Client: My target is the molybdopterin synthase sulfur carrier subunit from Bacillaceae: MVKILFFAGLAEKTGKREMQIDEGTNWQVGQLRDWLQEQYPQAKSELSHSMIAVNEEYATKDEWINDQDVVAFIPPVSGG

My starting nanobody, numbered sequentially along the chain, is: QVQLVESGGGLVQPGRSLRLSCAASGYTLSRDRIAWYRQAPGKQRELVASISRTGRTNYADSVKGRFTISRDNGKNTVYLQMNSLKPEDTAVYYCNVVANDYWGQGTQVTVSS

Co-folded model of the target and the binder:
């Protein structure tokens, strides 16, 4: 089970600040992001530009996700 | 000034071992996730191993059981022990500080008979 946190405008676009999923264990971070973009097409741009942290440490799209990890998506704060 | 210097690469025969080092100056490596990437000619750079601030490790399936990432905080150095080397491990290996996207210049590993 993987926990997902949505920060800033992502929480508004997805309608939630957090969710838990049975998927995502042994995925790379980029796979989780792609899956979320399918679930929330309205948040696709924000997800693609978000910084991603795994267990409170920044991670690249290549990093692996383990069971019980917490993955945070942190979109940029911009005026455009 | 942050500087990451990789060392320990070389030309070795299949089945042999190498230990890569990533030494940092101007940055404390223990604070962040540190990664080893590799890039073979004509291929995209790929993540090989990572170590979290708390010591948790991850490995690419292609190196699991053969490579070990470790950290010596007293020397401000991260290592990649590479055992049972195969020709497909041939690449330039890079050290990366994930949070700040700092990269070393890389060290060449060539595995050939």
């Amino acid at each position: 089970m993987v926990k997902i946190l949505f920060f800033a405008g992502l929480a508004e676009k997805t309608g939630k600040r957090e969710m838990q999923i049975d998927e995502g264990t042994n995925w790379q971070v980029g796979q989780l992001r792609d899956w979320l973009q399918e679930q929330y097409p309205q948040a696709k741009s924000e997800l693609s530009h978000s910084m991603i942290a795994v267990n409170e440490e920044y991670a690249t799209k290549d990093e692996w996700i383990n069971d019980q990890d917490v993955v945070a998506f942190i979109p940029p704060v911009s005026g455009g | 000034q942050v500087q990451l210097v990789e060392s320990g690469g070389g030309l070795v025969q299949p089945g042999r071992s190498l230990r890569l080092s990533c030494a940092a100056s101007g940055y404390t490596l223990s604070r962040d996730r540190i990664a080893w990437y590799r890039q073979a000619p004509g291929k995209q750079r790929e993540l090989v191993a990572s170590i979290s601030r708390t010591g948790r490790t991850n490995y690419a399936d292609s190196v699991k059981g053969r490579f070990t990432i470790s950290r010596d905080n007293g020397k401000n150095t991260v290592y990649l022990q590479m055992n049972s080397l195969k020709p497909e491990d041939t690449a330039v290996y890079y050290c990366n500080v994930v949070a700040n996207d700092y990269w070393g210049q890389g060290t060449q590993v060539t595995v050939s008979s």

Consultant: All structures and mutation effects here are inferred from computer predictions, not measured.

Client: Were the binder to carry S50→D, how would it fare against the target?

Consultant: Far worse than the starting design, the prediction says. S50, in CDR2, hydrogen-bonds to the target's E63, and with aspartate no reliable binding pose emerges. The likely cause is the loss of a small, neutral hydrogen-bond donor, compounded by placing one negative charge beside another.

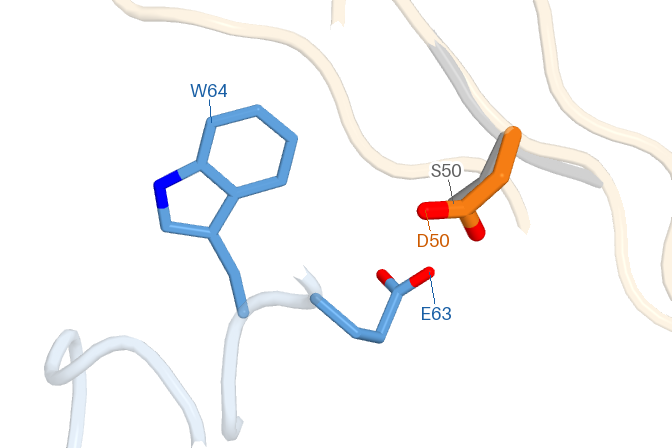
S50→D overlaid on the earlier pose near target E63 and W64, with the old side chain gray, the new one orange and target residues blue. Throughout, dashed lines are the polar contacts of just the one model drawn; some don't hold up in repeat predictions, and the text doesn't count them.

Client: Does R33→Y reduce the binder's hold on the target?

Consultant: Yes, the predicted hold drops sharply. In CDR1, R33 hydrogen-bonds to the backbone of target V54 and Y58, bonds to E57 through its own backbone, and rests against E63. The tyrosine variant has no convincing pose. A rigid ring with a single hydroxyl probably cannot replace arginine's flexible reach and multiple donors.

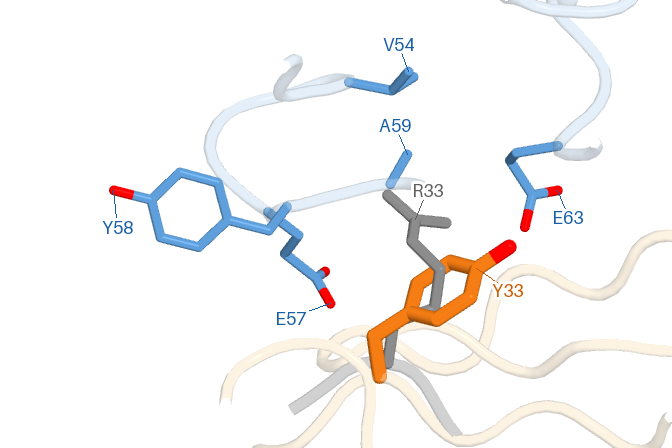
R33→Y overlaid on the earlier pose, with target V54, E57, Y58, A59 and E63.

Client: True or false: with R31→E, the binder no longer binds as well.

Consultant: False; it is predicted to bind about as well. Neither residue at this CDR1 position makes lasting contact with the target, which may be why even a charge reversal passes unnoticed. The starting design remains the baseline.

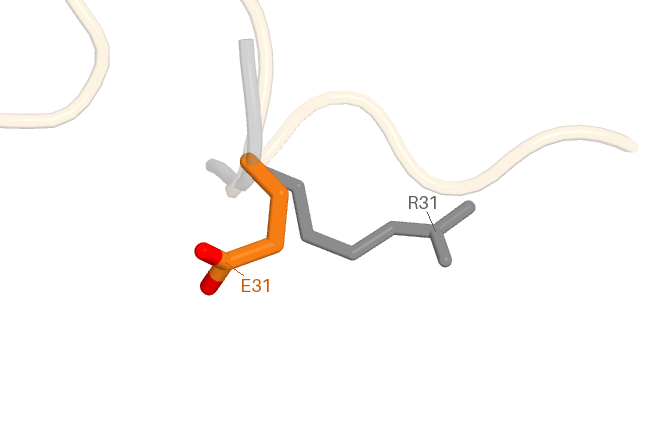
R31→E, with no target residue near enough to draw.

Client: Weaker or stronger: the binder with V98→A?

Consultant: Stronger, as modelled. Valine at this CDR3 position touches target Y58 and A59, while alanine touches only A59. Elsewhere, though, the binder's R33 gains packing against A59, and its framework Y37 against target D62. Trimming the branched side chain seems to let the surfaces settle closer together. V98→A joins the baseline.

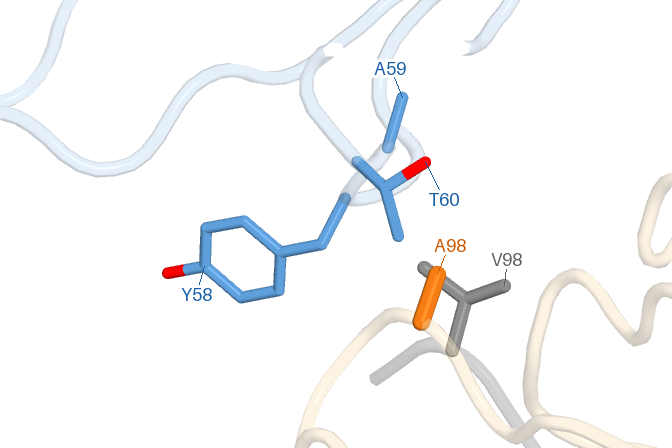
V98→A beside target Y58, A59 and T60.

Client: Is S50→K bad news for binding?

Consultant: Yes, very bad news in the prediction. Serine's hydrogen bond to target E63 gives way to a complex that cannot be placed with confidence. Lysine might look like a natural partner for glutamate, but the site appears to need a short donor, and opposite charge does not make up for a poor fit.

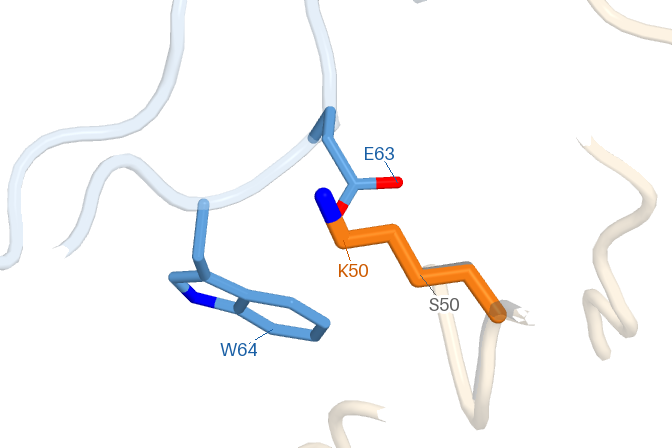
S50→K overlaid on the earlier pose, with target E63 and W64.

Client: Does the Y59→H variant gain or lose affinity relative to the baseline?

Consultant: Neither; predicted affinity is about the same. The binder's Y59, in CDR2, only grazes target W64, and histidine does likewise. So slight a contact presumably leaves little to gain or lose. The baseline keeps tyrosine.

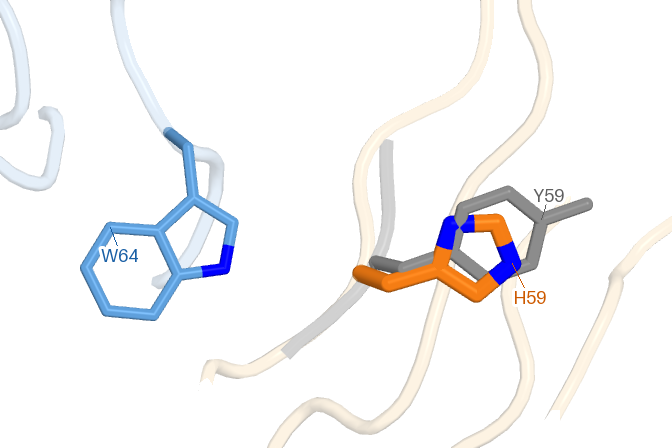
Y59→H beside target W64.

Client: How would the binder fare with N58→D?

Consultant: Likely far worse than the baseline. N58, in CDR2, hydrogen-bonds to target E63 and N66 and lies against W64. With aspartate, no dependable pose is found. The shape hardly changes, so the amide chemistry seems to matter: aspartate has no side-chain hydrogen to donate, and it brings a negative charge toward E63.

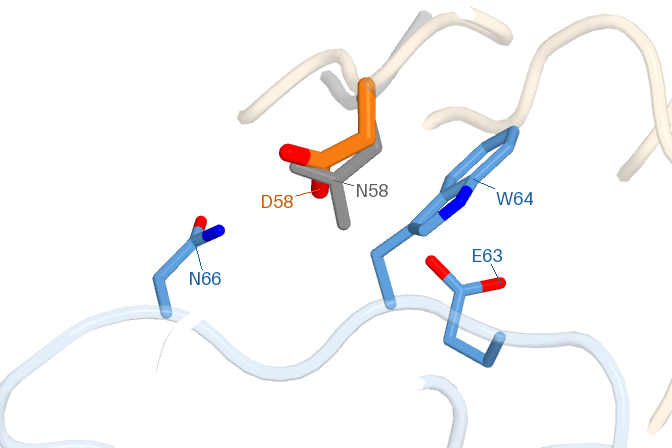
N58→D with target E63, W64 and N66.

Client: Does R53→S loosen the hold on the target?

Consultant: No, the modelled hold becomes firmer. This CDR2 arginine bonds to target E57 through its backbone and leans on it without forming a salt bridge. Serine keeps the backbone bond and replaces the packing with another hydrogen bond to E57. A short, well-placed hydroxyl apparently serves better than a long, mobile charge. The baseline now carries both V98→A and R53→S.

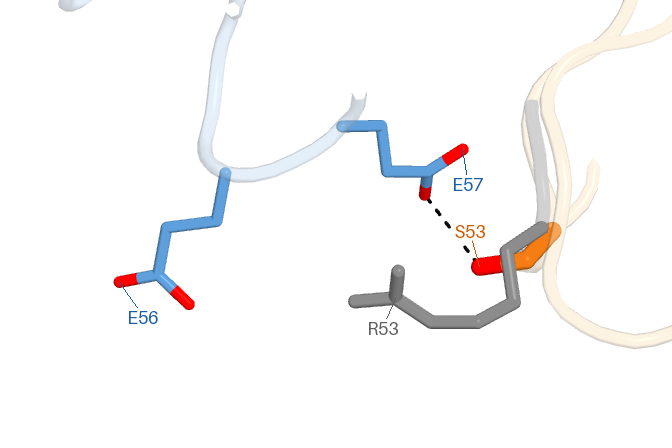
R53→S beside target E56 and E57.

Client: True or false: R56→H binds less well than the baseline.

Consultant: False; computed binding is roughly equal. R56, in CDR2, forms a salt bridge with target D69, whereas histidine has no persistent contact. The bridge evidently adds little, perhaps because water competes for both charges. R56 stays.

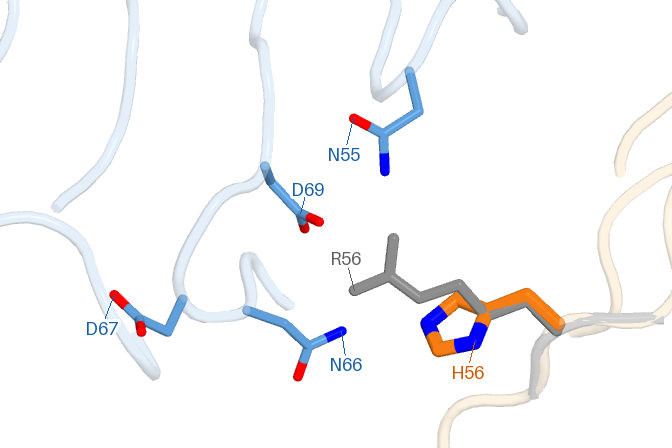
R56→H with target N55, N66, D67 and D69.

Client: Is the binder weaker or stronger with R33→E?

Consultant: Much weaker, by prediction. In this baseline, R33 hydrogen-bonds to the backbone of target V54, E57 and Y58 and packs against A59 and E63. Glutamate yields no credible pose. Like tyrosine, it lacks arginine's array of donors for backbone carbonyls, and it probably also repels the target's nearby glutamates.

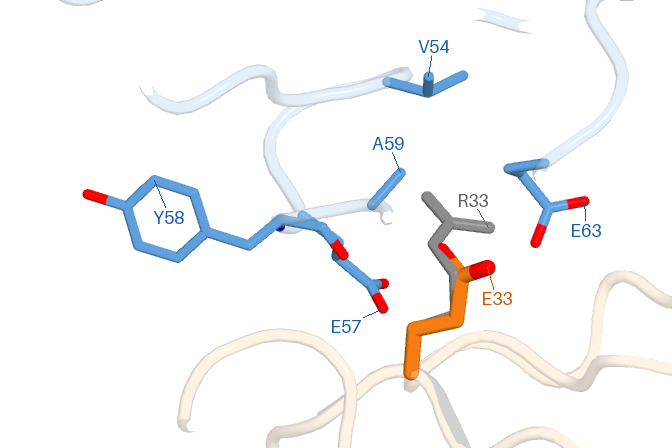
R33→E overlaid on the earlier pose, with target V54, E57, Y58, A59 and E63.

Client: Would A98→T be bad news for the interaction?

Consultant: Yes, the expected loss is large. Threonine still touches target A59, as alanine does, but the binder's Y37 loses its packing against target D62. That contact was also absent with valine, which branches the same way, so bulk close to the backbone may prop the surfaces apart. The contacts alone don't account for so steep a drop.

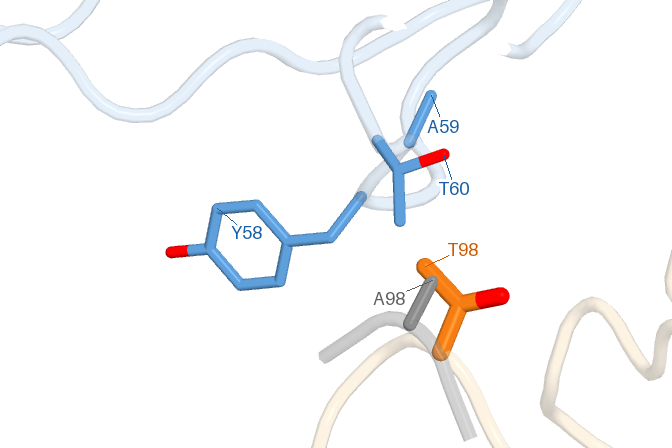
A98→T beside target Y58, A59 and T60.

Client: Does R56→Q gain or lose affinity?

Consultant: Neither, as computed. The salt bridge to target D69 disappears, and glutamine merely brushes target N55. Together with the histidine result, this suggests the bridge is dispensable, however important it looks in the structure. The baseline is unchanged.

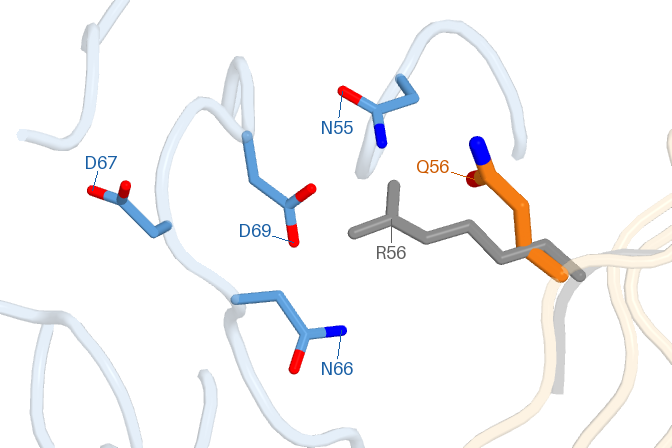
R56→Q with target N55, N66, D67 and D69.

Client: If the binder carried S50→H, how would it compare with the baseline?

Consultant: It would likely be far worse. Where serine hydrogen-bonds to target E63, histidine leaves the binder without a well-defined pose. Acidic, basic and aromatic replacements all fare badly here. Each is larger than serine, which points to a tight space suited to a small hydroxyl.

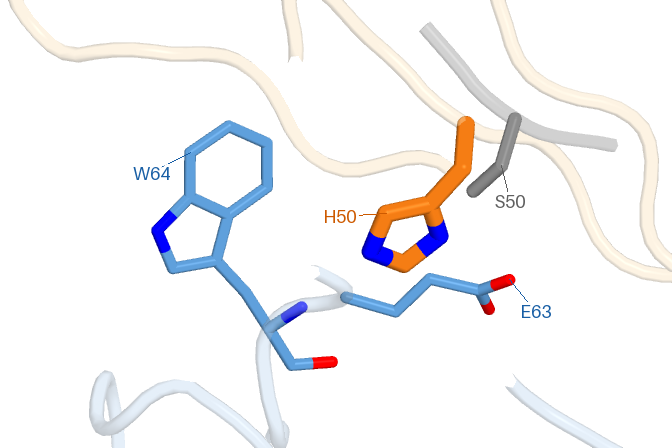
S50→H with target E63 and W64.

Client: Does Y59→F reduce the hold?

Consultant: No, the predicted hold is essentially unaffected. Phenylalanine skims target W64 just as tyrosine does, so the hydroxyl appears to contribute nothing to this interface. The baseline retains Y59.

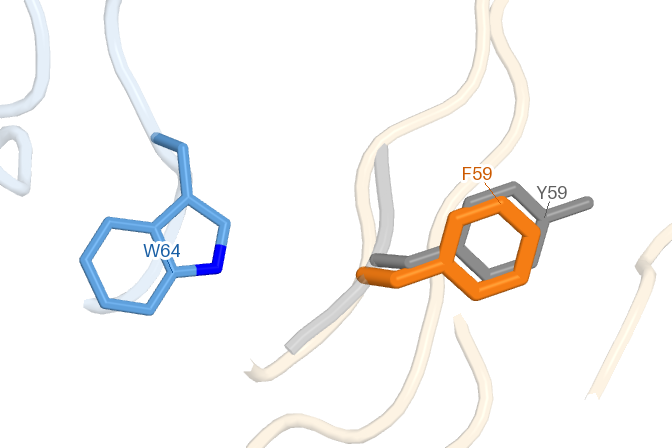
Y59→F beside target W64.

Client: True or false: with A99→I, the binder falls short of the baseline.

Consultant: True; it is predicted to bind less well. Alanine at this CDR3 position sits against target Y58, and so does isoleucine, so the contacts don't explain the decline. Crowding is one possibility, since the larger side chain picks up no new partner.

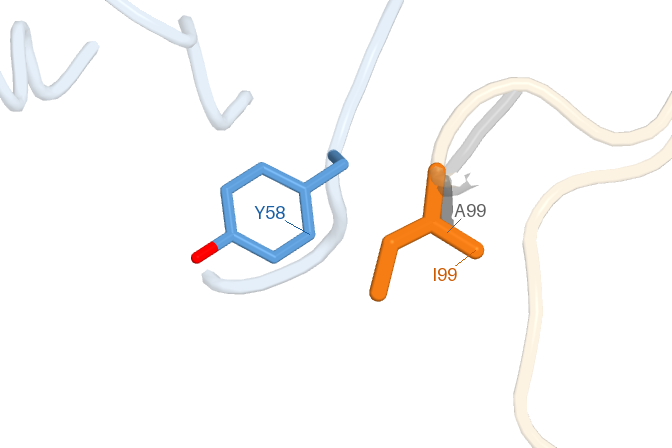
A99→I against target Y58.

Client: Weaker or stronger with Y59→I?

Consultant: Neither, in the model. Isoleucine has the same glancing contact with target W64 as tyrosine. Even the aromatic ring seems optional at this position, and the baseline stands.

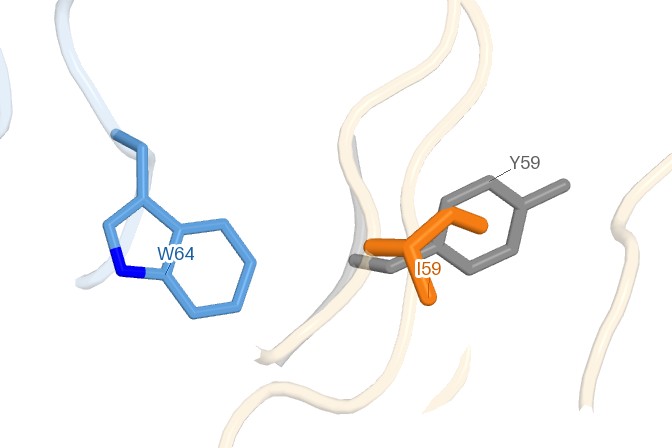
Y59→I beside target W64.

Client: Is N58→S bad news for binding?

Consultant: Yes, predicted binding is worse, though less severely than with aspartate. Serine still packs against target W64, but loses asparagine's hydrogen bonds to E63, N66 and the W64 backbone. It is probably too short to reach them. Asparagine offers both the length and the ability to donate and accept hydrogen bonds.

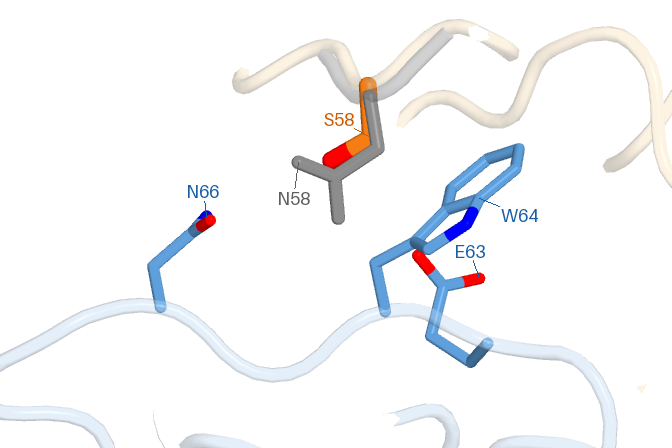
N58→S with target E63, W64 and N66.

Client: Does the S52→R variant gain or lose affinity?

Consultant: It loses a great deal of predicted affinity. S52, in CDR2, hardly reaches target E57. Arginine forms salt bridges with target E63 and D69 and hydrogen-bonds to N66 and the W64 backbone. The binder's R33 also gains a bridge to E63, and its R56 now touches N66.

However, R33 loses its bonds to the backbone of target V54 and Y58, and the binder's L47 no longer packs against E63. The new arginine seems to pull R33 out of place, and the added charge pairs do not compensate.

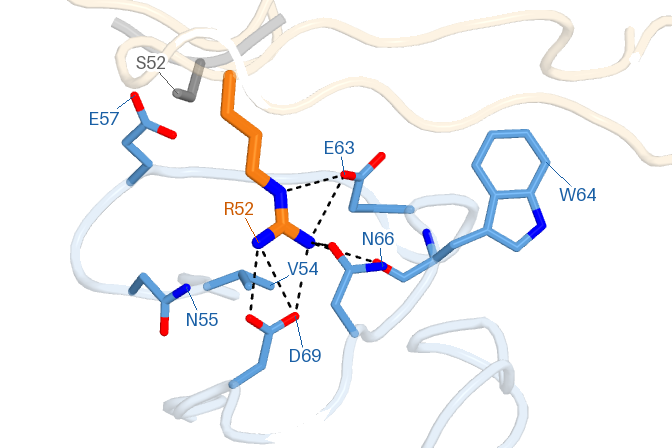
S52→R with target V54, N55, E57, E63, W64, N66 and D69.

Client: Which design comes out best overall?

Consultant: The one carrying V98→A and R53→S. It is predicted to bind far better than the starting design, with moderate confidence in the modelled interface.

Its sequence is: QVQLVESGGGLVQPGRSLRLSCAASGYTLSRDRIAWYRQAPGKQRELVASISSTGRTNYADSVKGRFTISRDNGKNTVYLQMNSLKPEDTAVYYCNVAANDYWGQGTQVTVSS

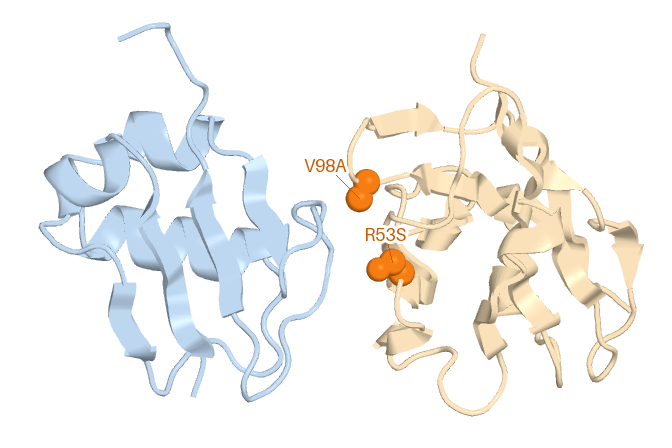
The whole final complex, with the target pale blue, the binder pale orange and the mutated side chains S53 and A98 as orange spheres.

Client: What does this target want from a binder?

Consultant: The predictions favor well-placed hydrogen-bond donors and a close fit against a largely acidic loop surface, centered on target E57 through N66. On the binder, that means arginine at 33 to engage the backbone of target V54, E57 and Y58, serine at 50 for E63, and asparagine at 58 for E63, W64 and N66.

They also favor small side chains nearby: serine at 53 to bond with target E57, serine over arginine at 52, and alanines at 98 and 99 against target A59 and Y58. The binder's framework supplies Y37 at target T60 and D62, L47 along D62 to W64, and A60 against W64, although these positions are untested. Binder positions 31, 56 and 59 tolerate the replacements tried.

The things to avoid are acidic residues at 33, 50 or 58, extra bulk at 50, 98 or 99, and new salt bridges that come at the expense of R33's hydrogen bonds to the target backbone.